# Nanobody substitutions against the dihydroorotate dehydrogenase electron transfer subunit

The surface of the dihydroorotate dehydrogenase electron transfer subunit mixes nonpolar side chains with charged residues and polar backbone groups. A binder has to fit such a surface closely while compensating any polar group it separates from water. All structures and binding effects described here were computed, and none is an experimental finding.

Target sequence: MNNNARHSIRDIISNNEIMPGVFLMWIKAPEIADAAKPGQFIMMHCGGKTLLRRPISIHRTDGSKLAVLYAESGAGTQWLSKQKEQASIDILGPLGNGYMIKKDAKNLLLIAGGMGIAPLAFLAQSAIAESKRITLLLGAQKADTLFPDSLLLSDIKCIVTTDDGSAGIKGRTTDLLPSYLGEADQVFACGPAPMYRTMYKNNLLNNKPCQVSLEVRMACGMGVCYGCTIKTQNGLKQVCHDGPVFEFDDVLWDELVDI

Starting nanobody: QVQLQESGGGLVQAGGSLRLSCAASGNIFGIYAIGWYRQAPGKEREFVAAIDTDSITFYADSVKGRFTISRDNAKNTVYLQMNSLKPEDTAVYYCASINKKYWGQGTQVTVSS

The predicted pose of the binder on its target:
């Protein structure tokens, strides 16, 4: 259970479509923004006909404000995408255990597949404030599903891939990983399950320490319902309580089916 | 103002070589990875090769072993050395920043059989 979680009704500052079907929402939530750490999430009550909250990664903070970056993928996020400025939103957070940068790590390699940029942008923001050197490998299927360059922090080295080659280097972030691994002190990844499976099957990390963010179906967000359970080297773990960030080597990748 | 300018295209026989140059403005050259793309008539533009600011290189499978990308930091210039050219390499070659919309105007490479 997170000690700093807050349940609150908060004002939406903005909610803008920044790519087809992907929205950036800013929320005034001083206590949550102050306590938030990279890799943590909030549970958002998404109105409509559902009783369940949706887990959404914290994308950035700015003073008393926090941002979320989310894809319109179901009834809950479709409701969320229609909420306007000054509307109220019910949120619970911050939740989960975020990324942990090793004290001696100076060169950080971030690997973002698709929407995986959402939590990794927050990590980059925090790490730059601590004078870390950031290399970001950012992947998408095609140019119009690529996170906009204008929204990226200016103090990071960013190498872009697209599956179809419409922007950046044709390929996947995993194709670039071996070329950037040698100088990295620590690796951080967030992306689709196939990205992680490729990293695992091809031993792409070569024993470099790596943390991954996992996204599984959650019901409570507080570790009481057991709807977010995964298998690890140390037994069953709950993503909402024990994660969402895990060490890459602790996860049993061969046994993950639906992330 | 010209931000990326290609040169070095031309007509060459199969098996021959050409070297393309891409002169870049300093605000592009020092910040962005720079790459080469090509577009044959009736086909979509495709990735050829790229080099980042630390000289890490990437190649499309169709050109590996035949093409070499390099950079000269003193001249703000990226080069594409194209060896063992084939008729299927015939295309307009474009220099571009990898993750931005900056594009050169293109240079024609024609490989005769």
């Amino acid at each position: 259970m997170n000690n700093n979680a807050r349940h609150s009704i908060r004002d939406i500052i903005s909610n803008n479509e920044i790519m087809p079907g992907v929205f950036l929402m800013w929320i005034k939530a001083p206590e949550i923004a102050d306590a938030a750490k990279p890799g943590q999430f909030i549970m958002m009550h998404c109105g409509g006909k559902t009783l369940l909250r949706r887990p959404i990664s914290i994308h950035r903070t700015d003073g008393s404000k926090l941002a979320v970056l989310y894809a319109e993928s179901g009834a809950g996020t479709q409701w969320l995408s229609k909420q306007k400025e000054q509307a109220s939103i019910d949120i619970l957070g911050p939740l989960g255990n975020g990324y942990m940068i090793k004290k001696d790590a100076k060169n950080l390699l971030l690997i973002a597949g698709g929407m995986g940029i959402a939590p990794l942008a927050f990590l980059a923001q925090s790490a730059i404030a601590e004078s870390k050197r950031i290399t970001l490998l950012l992947g998408a299927q095609k140019a119009d599903t690529l996170f906009p360059d204008s929204l990226l922090l200016s103090d990071i080295k960013c190498i872009v891939t697209t599956d179809d080659g419409s922007a950046g280097i044709k390929g996947r972030t995993t194709d670039l990983l071996p070329s950037y691994l040698g100088e990295a002190d620590q690796v951080f990844a967030c992306g689709p399950a196939p990205m992680y499976r490729t990293m695992y099957k091809n031993n792409l990390l070569n024993n470099k320490p790596c943390q991954v963010s996992l996204e599984v179906r959650m019901a409570c967000g507080m570790g009481v319902c057991y709807g977010c359970t995964i298998k690890t080297q140390n037994g069953l773990k709950q993503v909402c309580h024990d994660g969402p960030v895990f060490e890459f080597d602790d996860v049993l990748w061969d046994e993950l089916v639906d992330i | 103002q010209v931000q990326l300018q290609e040169s070095g295209g031309g007509l060459v026989q199969a098996g021959g070589s050409l070297r393309l140059s891409c002169a870049a403005s300093g605000n592009i050259f020092g910040i962005y990875a720079i790459g080469w793309y090509r577009q044959a008539p009736g086909k979509e533009r495709e990735f050829v090769a790229a080099i980042d600011t630390d000289s890490i290189t990437f190649y499309a499978d169709s050109v590996k072993g035949r093409f070499t990308i390099s950079r000269d930091n003193a001249k703000n210039t990226v080069y594409l050395q194209m060896n063992s050219l084939k008729p299927e390499d015939t295309a307009v070659y474009y220099c571009a920043s990898i993750n931005k919309k900056y594009w050169g105007q293109g240079t024609q490479v024609t490989v005769s059989s």

Numbering is sequential along each chain and follows no antibody scheme. At each step, a script made substitutions in the template, the best design up to that point, and the variant was compared with it. The first template was the starting nanobody, which had no reliably modelled position on the target.

## 1. Serine in place of Phe58

Carrying serine in place of Phe58, in CDR2, the nanobody was probably a weaker binder than the template. The substitution traded an aromatic ring for a small polar group, but neither design had a reliable pose, so no contact could explain the loss. Phe58 was retained.

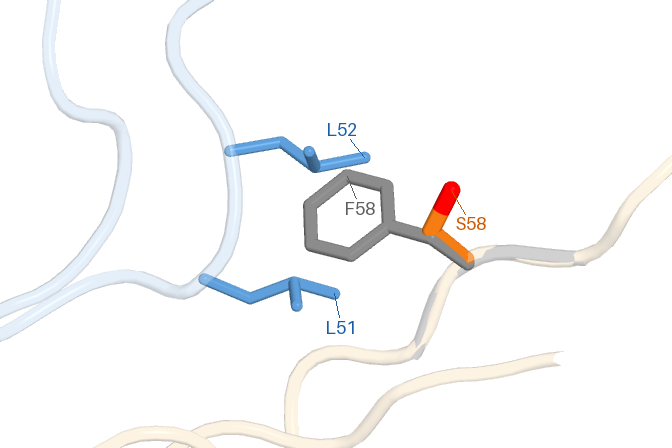
Serine (orange) in place of Phe58 (gray) near target Leu51 and Leu52 (blue), with the old binder laid onto the new pose. Each close-up shows one of several predicted models, with close polar atoms joined by dashes; only those that persist from model to model count as bonds in the text.

## 2. Glutamate in place of Asp54 and leucine in place of Phe58

Binding was examined with glutamate in place of Asp54 and leucine in place of Phe58, and the predicted result was a loss. One CDR2 substitution lengthened an acidic side chain, while the other removed a ring but stayed nonpolar. The pose remained uncertain and their effects could not be separated. Neither was kept.

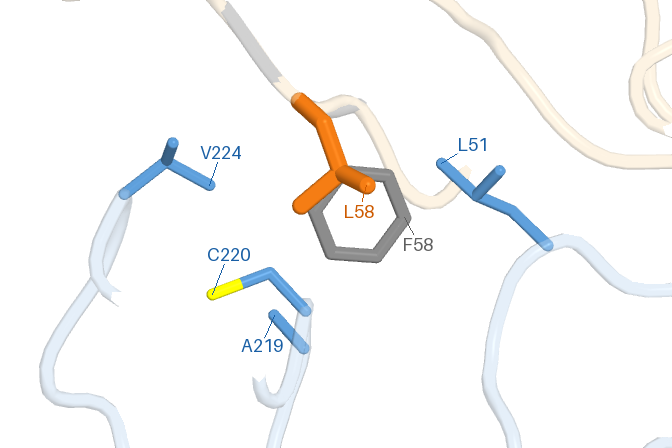
Leucine in place of Phe58 near target Leu51, Ala219, Cys220 and Val224, with the old binder laid onto the new pose.

## 3. Leucine in place of Tyr32

Evaluation of leucine in place of Tyr32, in CDR1, suggested better binding. The design now had a defined pose, although Leu32 made no consistent contact with the target. The benefit may have been indirect, perhaps through loop shape, but the contacts did not establish this. The variant became the template.

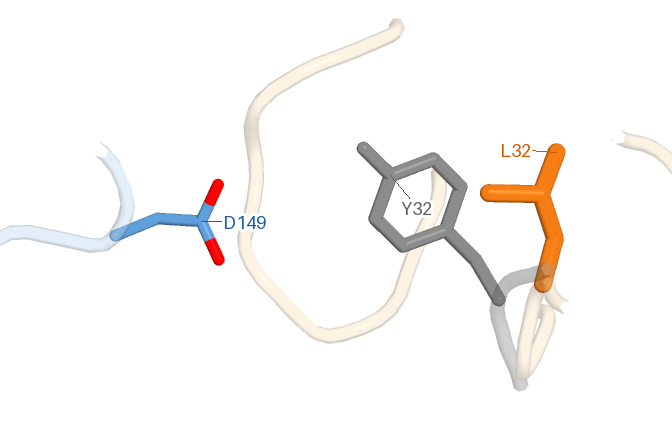
Leucine in place of Tyr32, shown with target Asp149.

## 4. Phenylalanine in place of Asp52

With phenylalanine in place of Asp52, predicted affinity decreased sharply. In the template, this CDR2 aspartate lay against target Lys157 and Tyr180, forming a salt bridge with the first and a hydrogen bond with the second. Phenylalanine can supply neither, which probably explains why the variant had no reliable pose. Asp52 was retained.

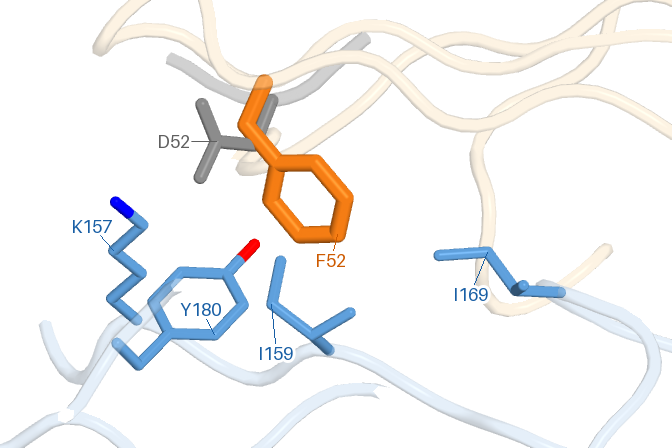
Phenylalanine in place of Asp52 near target Lys157, Ile159, Ile169 and Tyr180, with the variant laid onto the earlier pose.

## 5. Tryptophan in place of Asp52

According to the prediction, tryptophan in place of Asp52 made the binder much worse at holding the target. The pose again became uncertain. The indole NH can donate a hydrogen bond, but the bulky, neutral ring was presumably no replacement for a compact carboxylate beside target Lys157. The template stood.

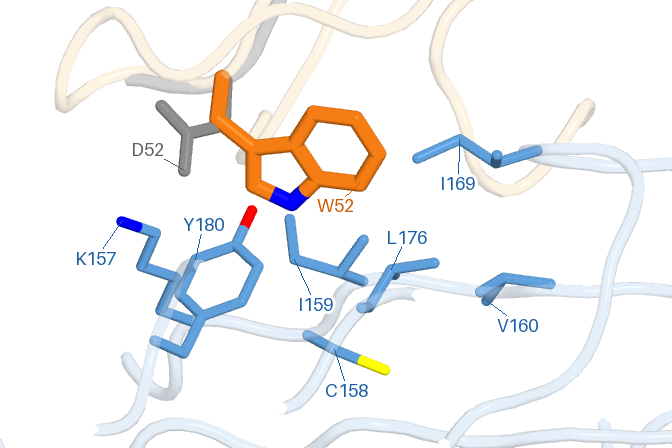
Tryptophan in place of Asp52 near target Lys157, Ile159 and Tyr180, with the variant laid onto the earlier pose.

## 6. Leucine in place of Ile56 and arginine in place of Lys100

The modelled effect of leucine in place of Ile56, with arginine in place of Lys100, was roughly neutral. In CDR2, Leu56 preserved the contact with target Tyr180 and added Ser179. In CDR3, Arg100 still met target Ala167 and reached Leu146, but lacked the lysine's hydrogen bond to the Ser166 backbone. These conservative changes may have been individually minor or may have offset each other. Neither was adopted.

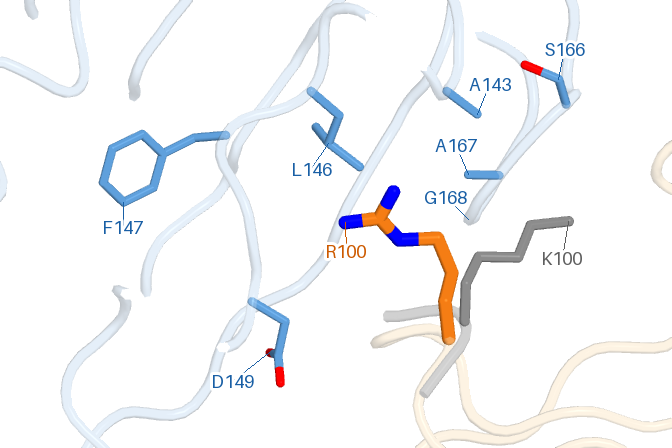
Arginine in place of Lys100, with target residues including Leu146, Ser166 and Ala167.

## 7. Tyrosine in place of Asn99

Carrying tyrosine in place of Asn99, in CDR3, the nanobody was predicted to be a far stronger binder. The asparagine had touched and hydrogen-bonded to target Asp149 alone. Tyrosine settled against Leu138, Leu146, Pro148, Asp149, Leu152, Cys158 and Val160, and hydrogen-bonded to the backbone of Phe147 and Asp149.

Filling this largely nonpolar pocket while satisfying its backbone groups apparently outweighed the loss of contacts between binder Ile98 and target Val160, and between binder Lys100 and target Ala167. The variant became the template.

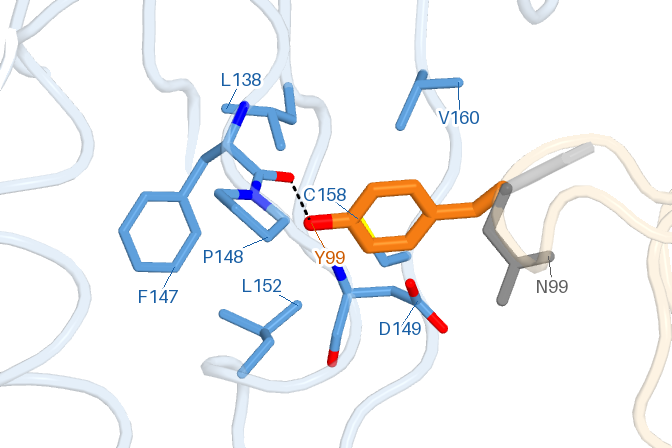
Tyrosine in place of Asn99, with target Leu138, Phe147, Pro148, Asp149, Leu152, Cys158 and Val160.

## 8. Threonine in place of Asp52 and tryptophan in place of Ile56

For threonine in place of Asp52 together with tryptophan in place of Ile56, the computed result was a large loss of binding. No dependable pose remained. Threonine removed the charge paired with target Lys157, and tryptophan added bulk where isoleucine had met Tyr180. The lost charge was consistent with steps 4 and 5, but either substitution could have contributed. Both were discarded.

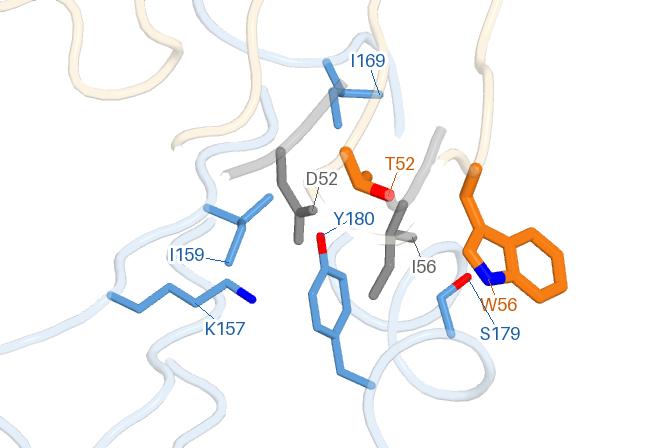
Threonine in place of Asp52 and tryptophan in place of Ile56, with target Lys157, Ile159, Ile169, Ser179 and Tyr180.

## 9. Glutamine in place of Tyr99

Modelling glutamine in place of Tyr99 suggested poorer binding. Glutamine formed a hydrogen bond to the backbone of target Cys158 but lost the tyrosine's packing and its backbone hydrogen bonds. A flexible amide was apparently a poor filler for a nonpolar pocket, and Tyr99 stayed.

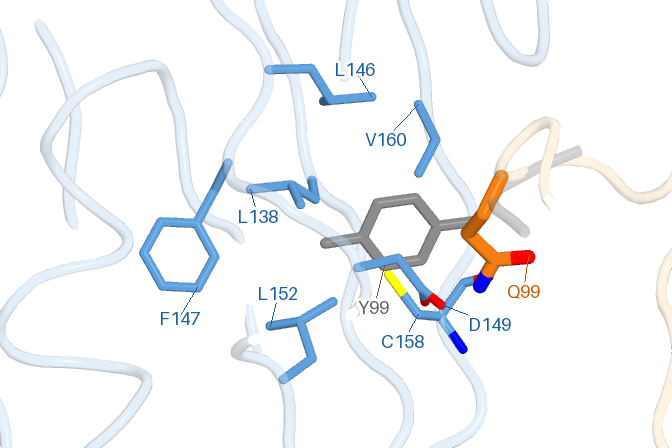
Glutamine in place of Tyr99, with target residues including Leu146, Phe147, Leu152 and Cys158.

## 10. Histidine in place of Asp54 and arginine in place of Ile56

With histidine in place of Asp54 and arginine in place of Ile56, expected affinity fell steeply. Asp54 had formed a salt bridge with target Lys157, and Ile56 had rested against Tyr180, whereas the variant could not be placed reliably. Removing an acid and adding a base near the lysine was plausibly unfavorable, although neither change was isolated. The template was unchanged.

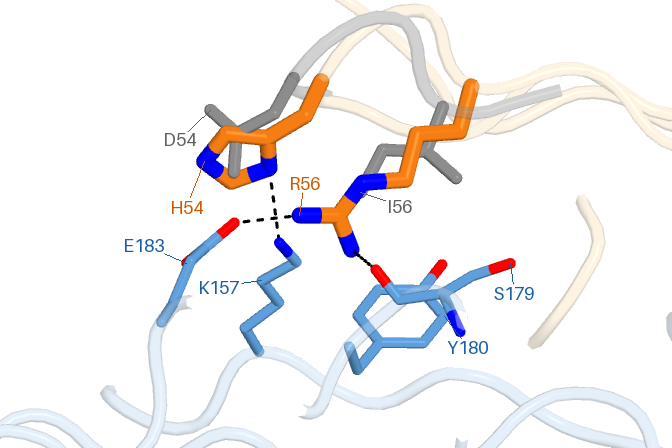
Histidine in place of Asp54 and arginine in place of Ile56, with target Lys157, Ser179, Tyr180 and Glu183.

## 11. Tyrosine in place of Phe58 and of Lys101

According to the prediction, tyrosine in place of both Phe58 and Lys101 left the binder far worse at holding the target. The pose became uncertain. Phe58 had lain against target Ile169, Leu176, Ser179 and Tyr180, while Lys101, in CDR3, had no persistent contact. A hydroxyl may have fitted poorly in the mostly nonpolar surroundings of position 58, but an indirect effect of Tyr101 was also possible. Neither was carried forward.

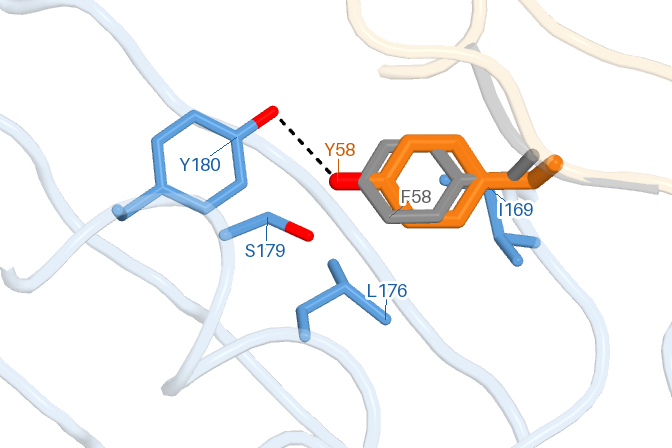
Tyrosine in place of Phe58, with target Ile169, Leu176, Ser179 and Tyr180.

## 12. Phenylalanine in place of Tyr99

The computed effect of phenylalanine in place of Tyr99 was a reduction in binding. The ring kept most of the pocket contacts, though not target Pro148, but the hydrogen bonds to the Phe147 and Asp149 backbone disappeared. Binder Asp52 also lost its packing against target Tyr180. Because the side chains differ only by a hydroxyl, that group appeared to matter. Tyr99 was retained.

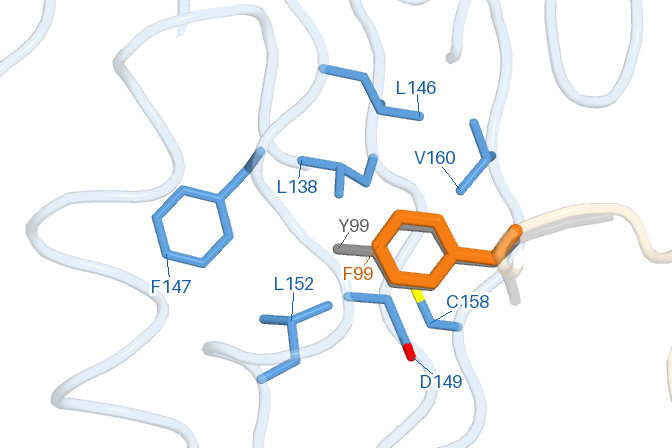
Phenylalanine in place of Tyr99, with target residues including Leu146, Phe147, Asp149 and Val160.

## 13. Arginine in place of Phe29 and glycine in place of Lys100

Carrying arginine in place of Phe29 and glycine in place of Lys100, the nanobody was probably a stronger binder. Position 29, in CDR1, made no lasting target contact before or after. Lys100 had only grazed target Asp149, and glycine had no stable partner.

Elsewhere, binder Asp52 gained contact with target Ile159 and binder Ile98 formed a backbone-to-backbone hydrogen bond with target Gly168, while Tyr99 lost its bond to the Asp149 backbone. Glycine may have let CDR3 settle differently, but neither substitution could be credited alone. Both entered the template.

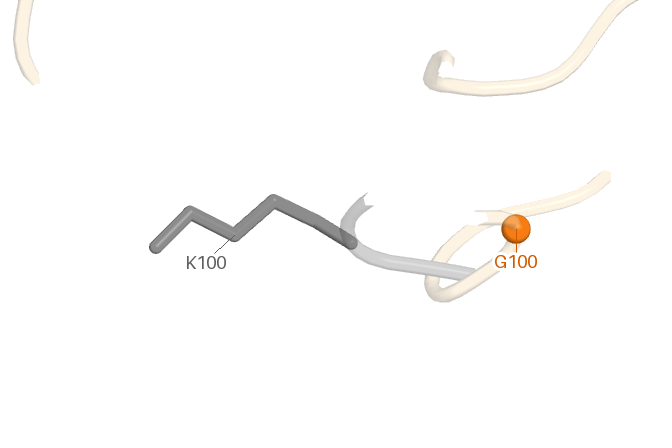
Glycine in place of Lys100, with the old binder laid onto the new pose and no target residue close enough to draw.

## 14. Valine in place of Tyr99

When binding was examined with valine in place of Tyr99, the prediction was a loss. In the current template, tyrosine contacted target Leu146, Asp149, Leu152 and Val160 and hydrogen-bonded to the Phe147 backbone. Valine touched only Asp149, suggesting that nonpolar character was insufficient without reach. It was not kept.

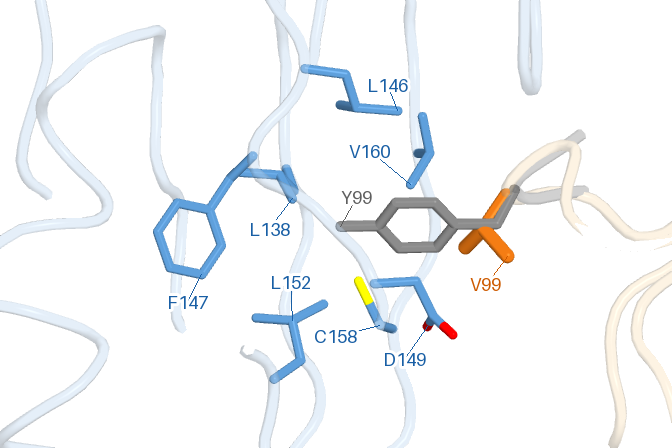
Valine in place of Tyr99, with target residues including Leu146, Asp149, Leu152 and Val160.

## 15. Tryptophan in place of Ile98

Evaluation of tryptophan in place of Ile98, in CDR3, suggested much poorer binding. Tryptophan preserved the contact and backbone hydrogen bond with target Gly168 but exchanged Val160 for Ile159 and Ile169. Binder Asp52 lost its contact with Ile159, while binder Asp54 gained a salt bridge with target Arg133. The large ring may have disturbed the neighboring fit, although the contacts did not fully explain so large a loss. Ile98 stayed.

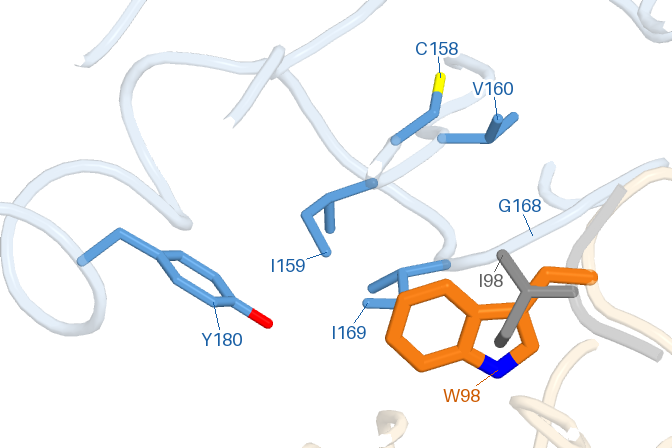
Tryptophan in place of Ile98, with target residues including Ile159, Val160, Gly168 and Ile169.

## 16. Methionine in place of Ile34

With methionine in place of Ile34, predicted affinity was essentially maintained. Neither side chain at this CDR1 position engaged the target consistently, so exchanging one nonpolar residue for another presumably mattered little. The template kept Ile34.

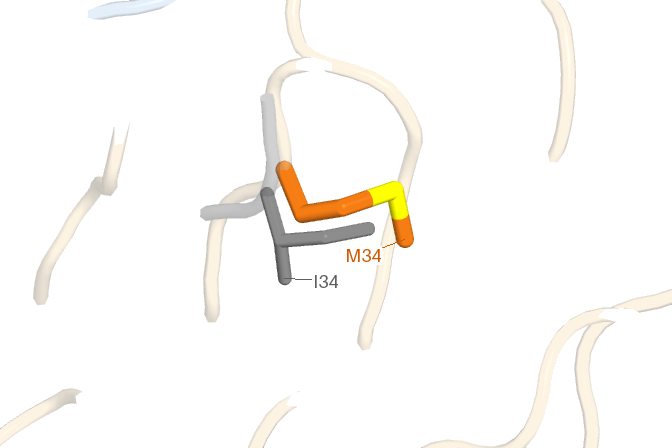
Methionine in place of Ile34, with no target residue close enough to draw.

## 17. Asparagine in place of Tyr99

According to the prediction, asparagine in place of Tyr99 made the binder worse at holding the target. The restored starting residue touched only target Asp149, giving up the nonpolar contacts and the Phe147 hydrogen bond. Binder Ile98 also lost its packing against target Gly168. The result agreed in direction with step 7, and Tyr99 was retained.

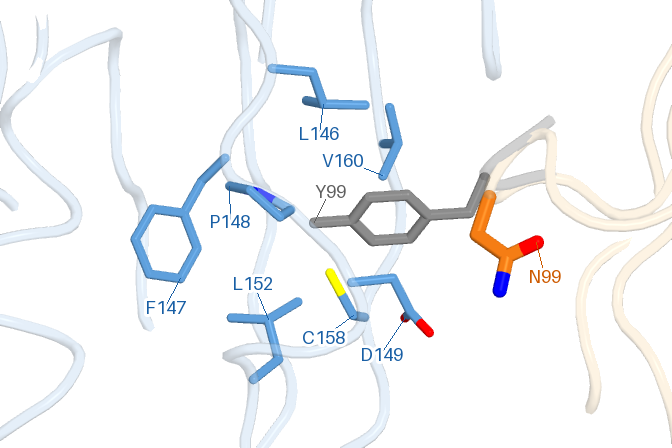
Asparagine in place of Tyr99, with target residues including Leu146, Phe147, Asp149, Leu152 and Val160.

## The final design and what the target favored

The best design was the template from step 13, carrying Arg29, Leu32, Tyr99 and Gly100. It had a confidently modelled interface and was predicted to bind far better than the starting nanobody.

Final sequence: QVQLQESGGGLVQAGGSLRLSCAASGNIRGILAIGWYRQAPGKEREFVAAIDTDSITFYADSVKGRFTISRDNAKNTVYLQMNSLKPEDTAVYYCASIYGKYWGQGTQVTVSS

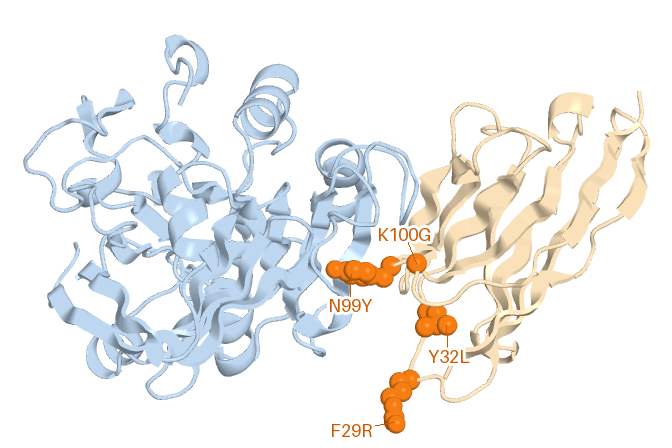
The final complex, with the target in pale blue, the binder in pale orange and side chains that differ from the start as orange spheres.

In CDR3, the predictions favored tyrosine at position 99, with a ring against target Leu146, Leu152 and Val160 and a hydroxyl that apparently bonded to the Phe147 backbone. Phenylalanine, valine, glutamine and asparagine all fell short. Position 98 favored isoleucine over tryptophan, lying against target Val160 with its backbone paired to Gly168.

In CDR2, they favored aspartate at 52, engaging target Lys157 and Tyr180, and probably at 54, also paired with Lys157. An aliphatic residue at 56 and phenylalanine at 58 covered the surface around target Tyr180, although the evidence at 54, 56 and 58 came largely from paired substitutions. Binder Ala50 and framework Phe47 also met target Ile169, and framework Tyr37 hydrogen-bonded to the Gly168 backbone, but none of these was varied. Arg29, Leu32 and Gly100 seemed to help, if individually at all, only indirectly.

The predictions thus favored acidic groups beside target Lys157, closely fitted nonpolar side chains and satisfied backbone groups. They argued against removing those acids, placing large rings at binder positions 52 or 98, or giving up either the ring or the hydroxyl of Tyr99.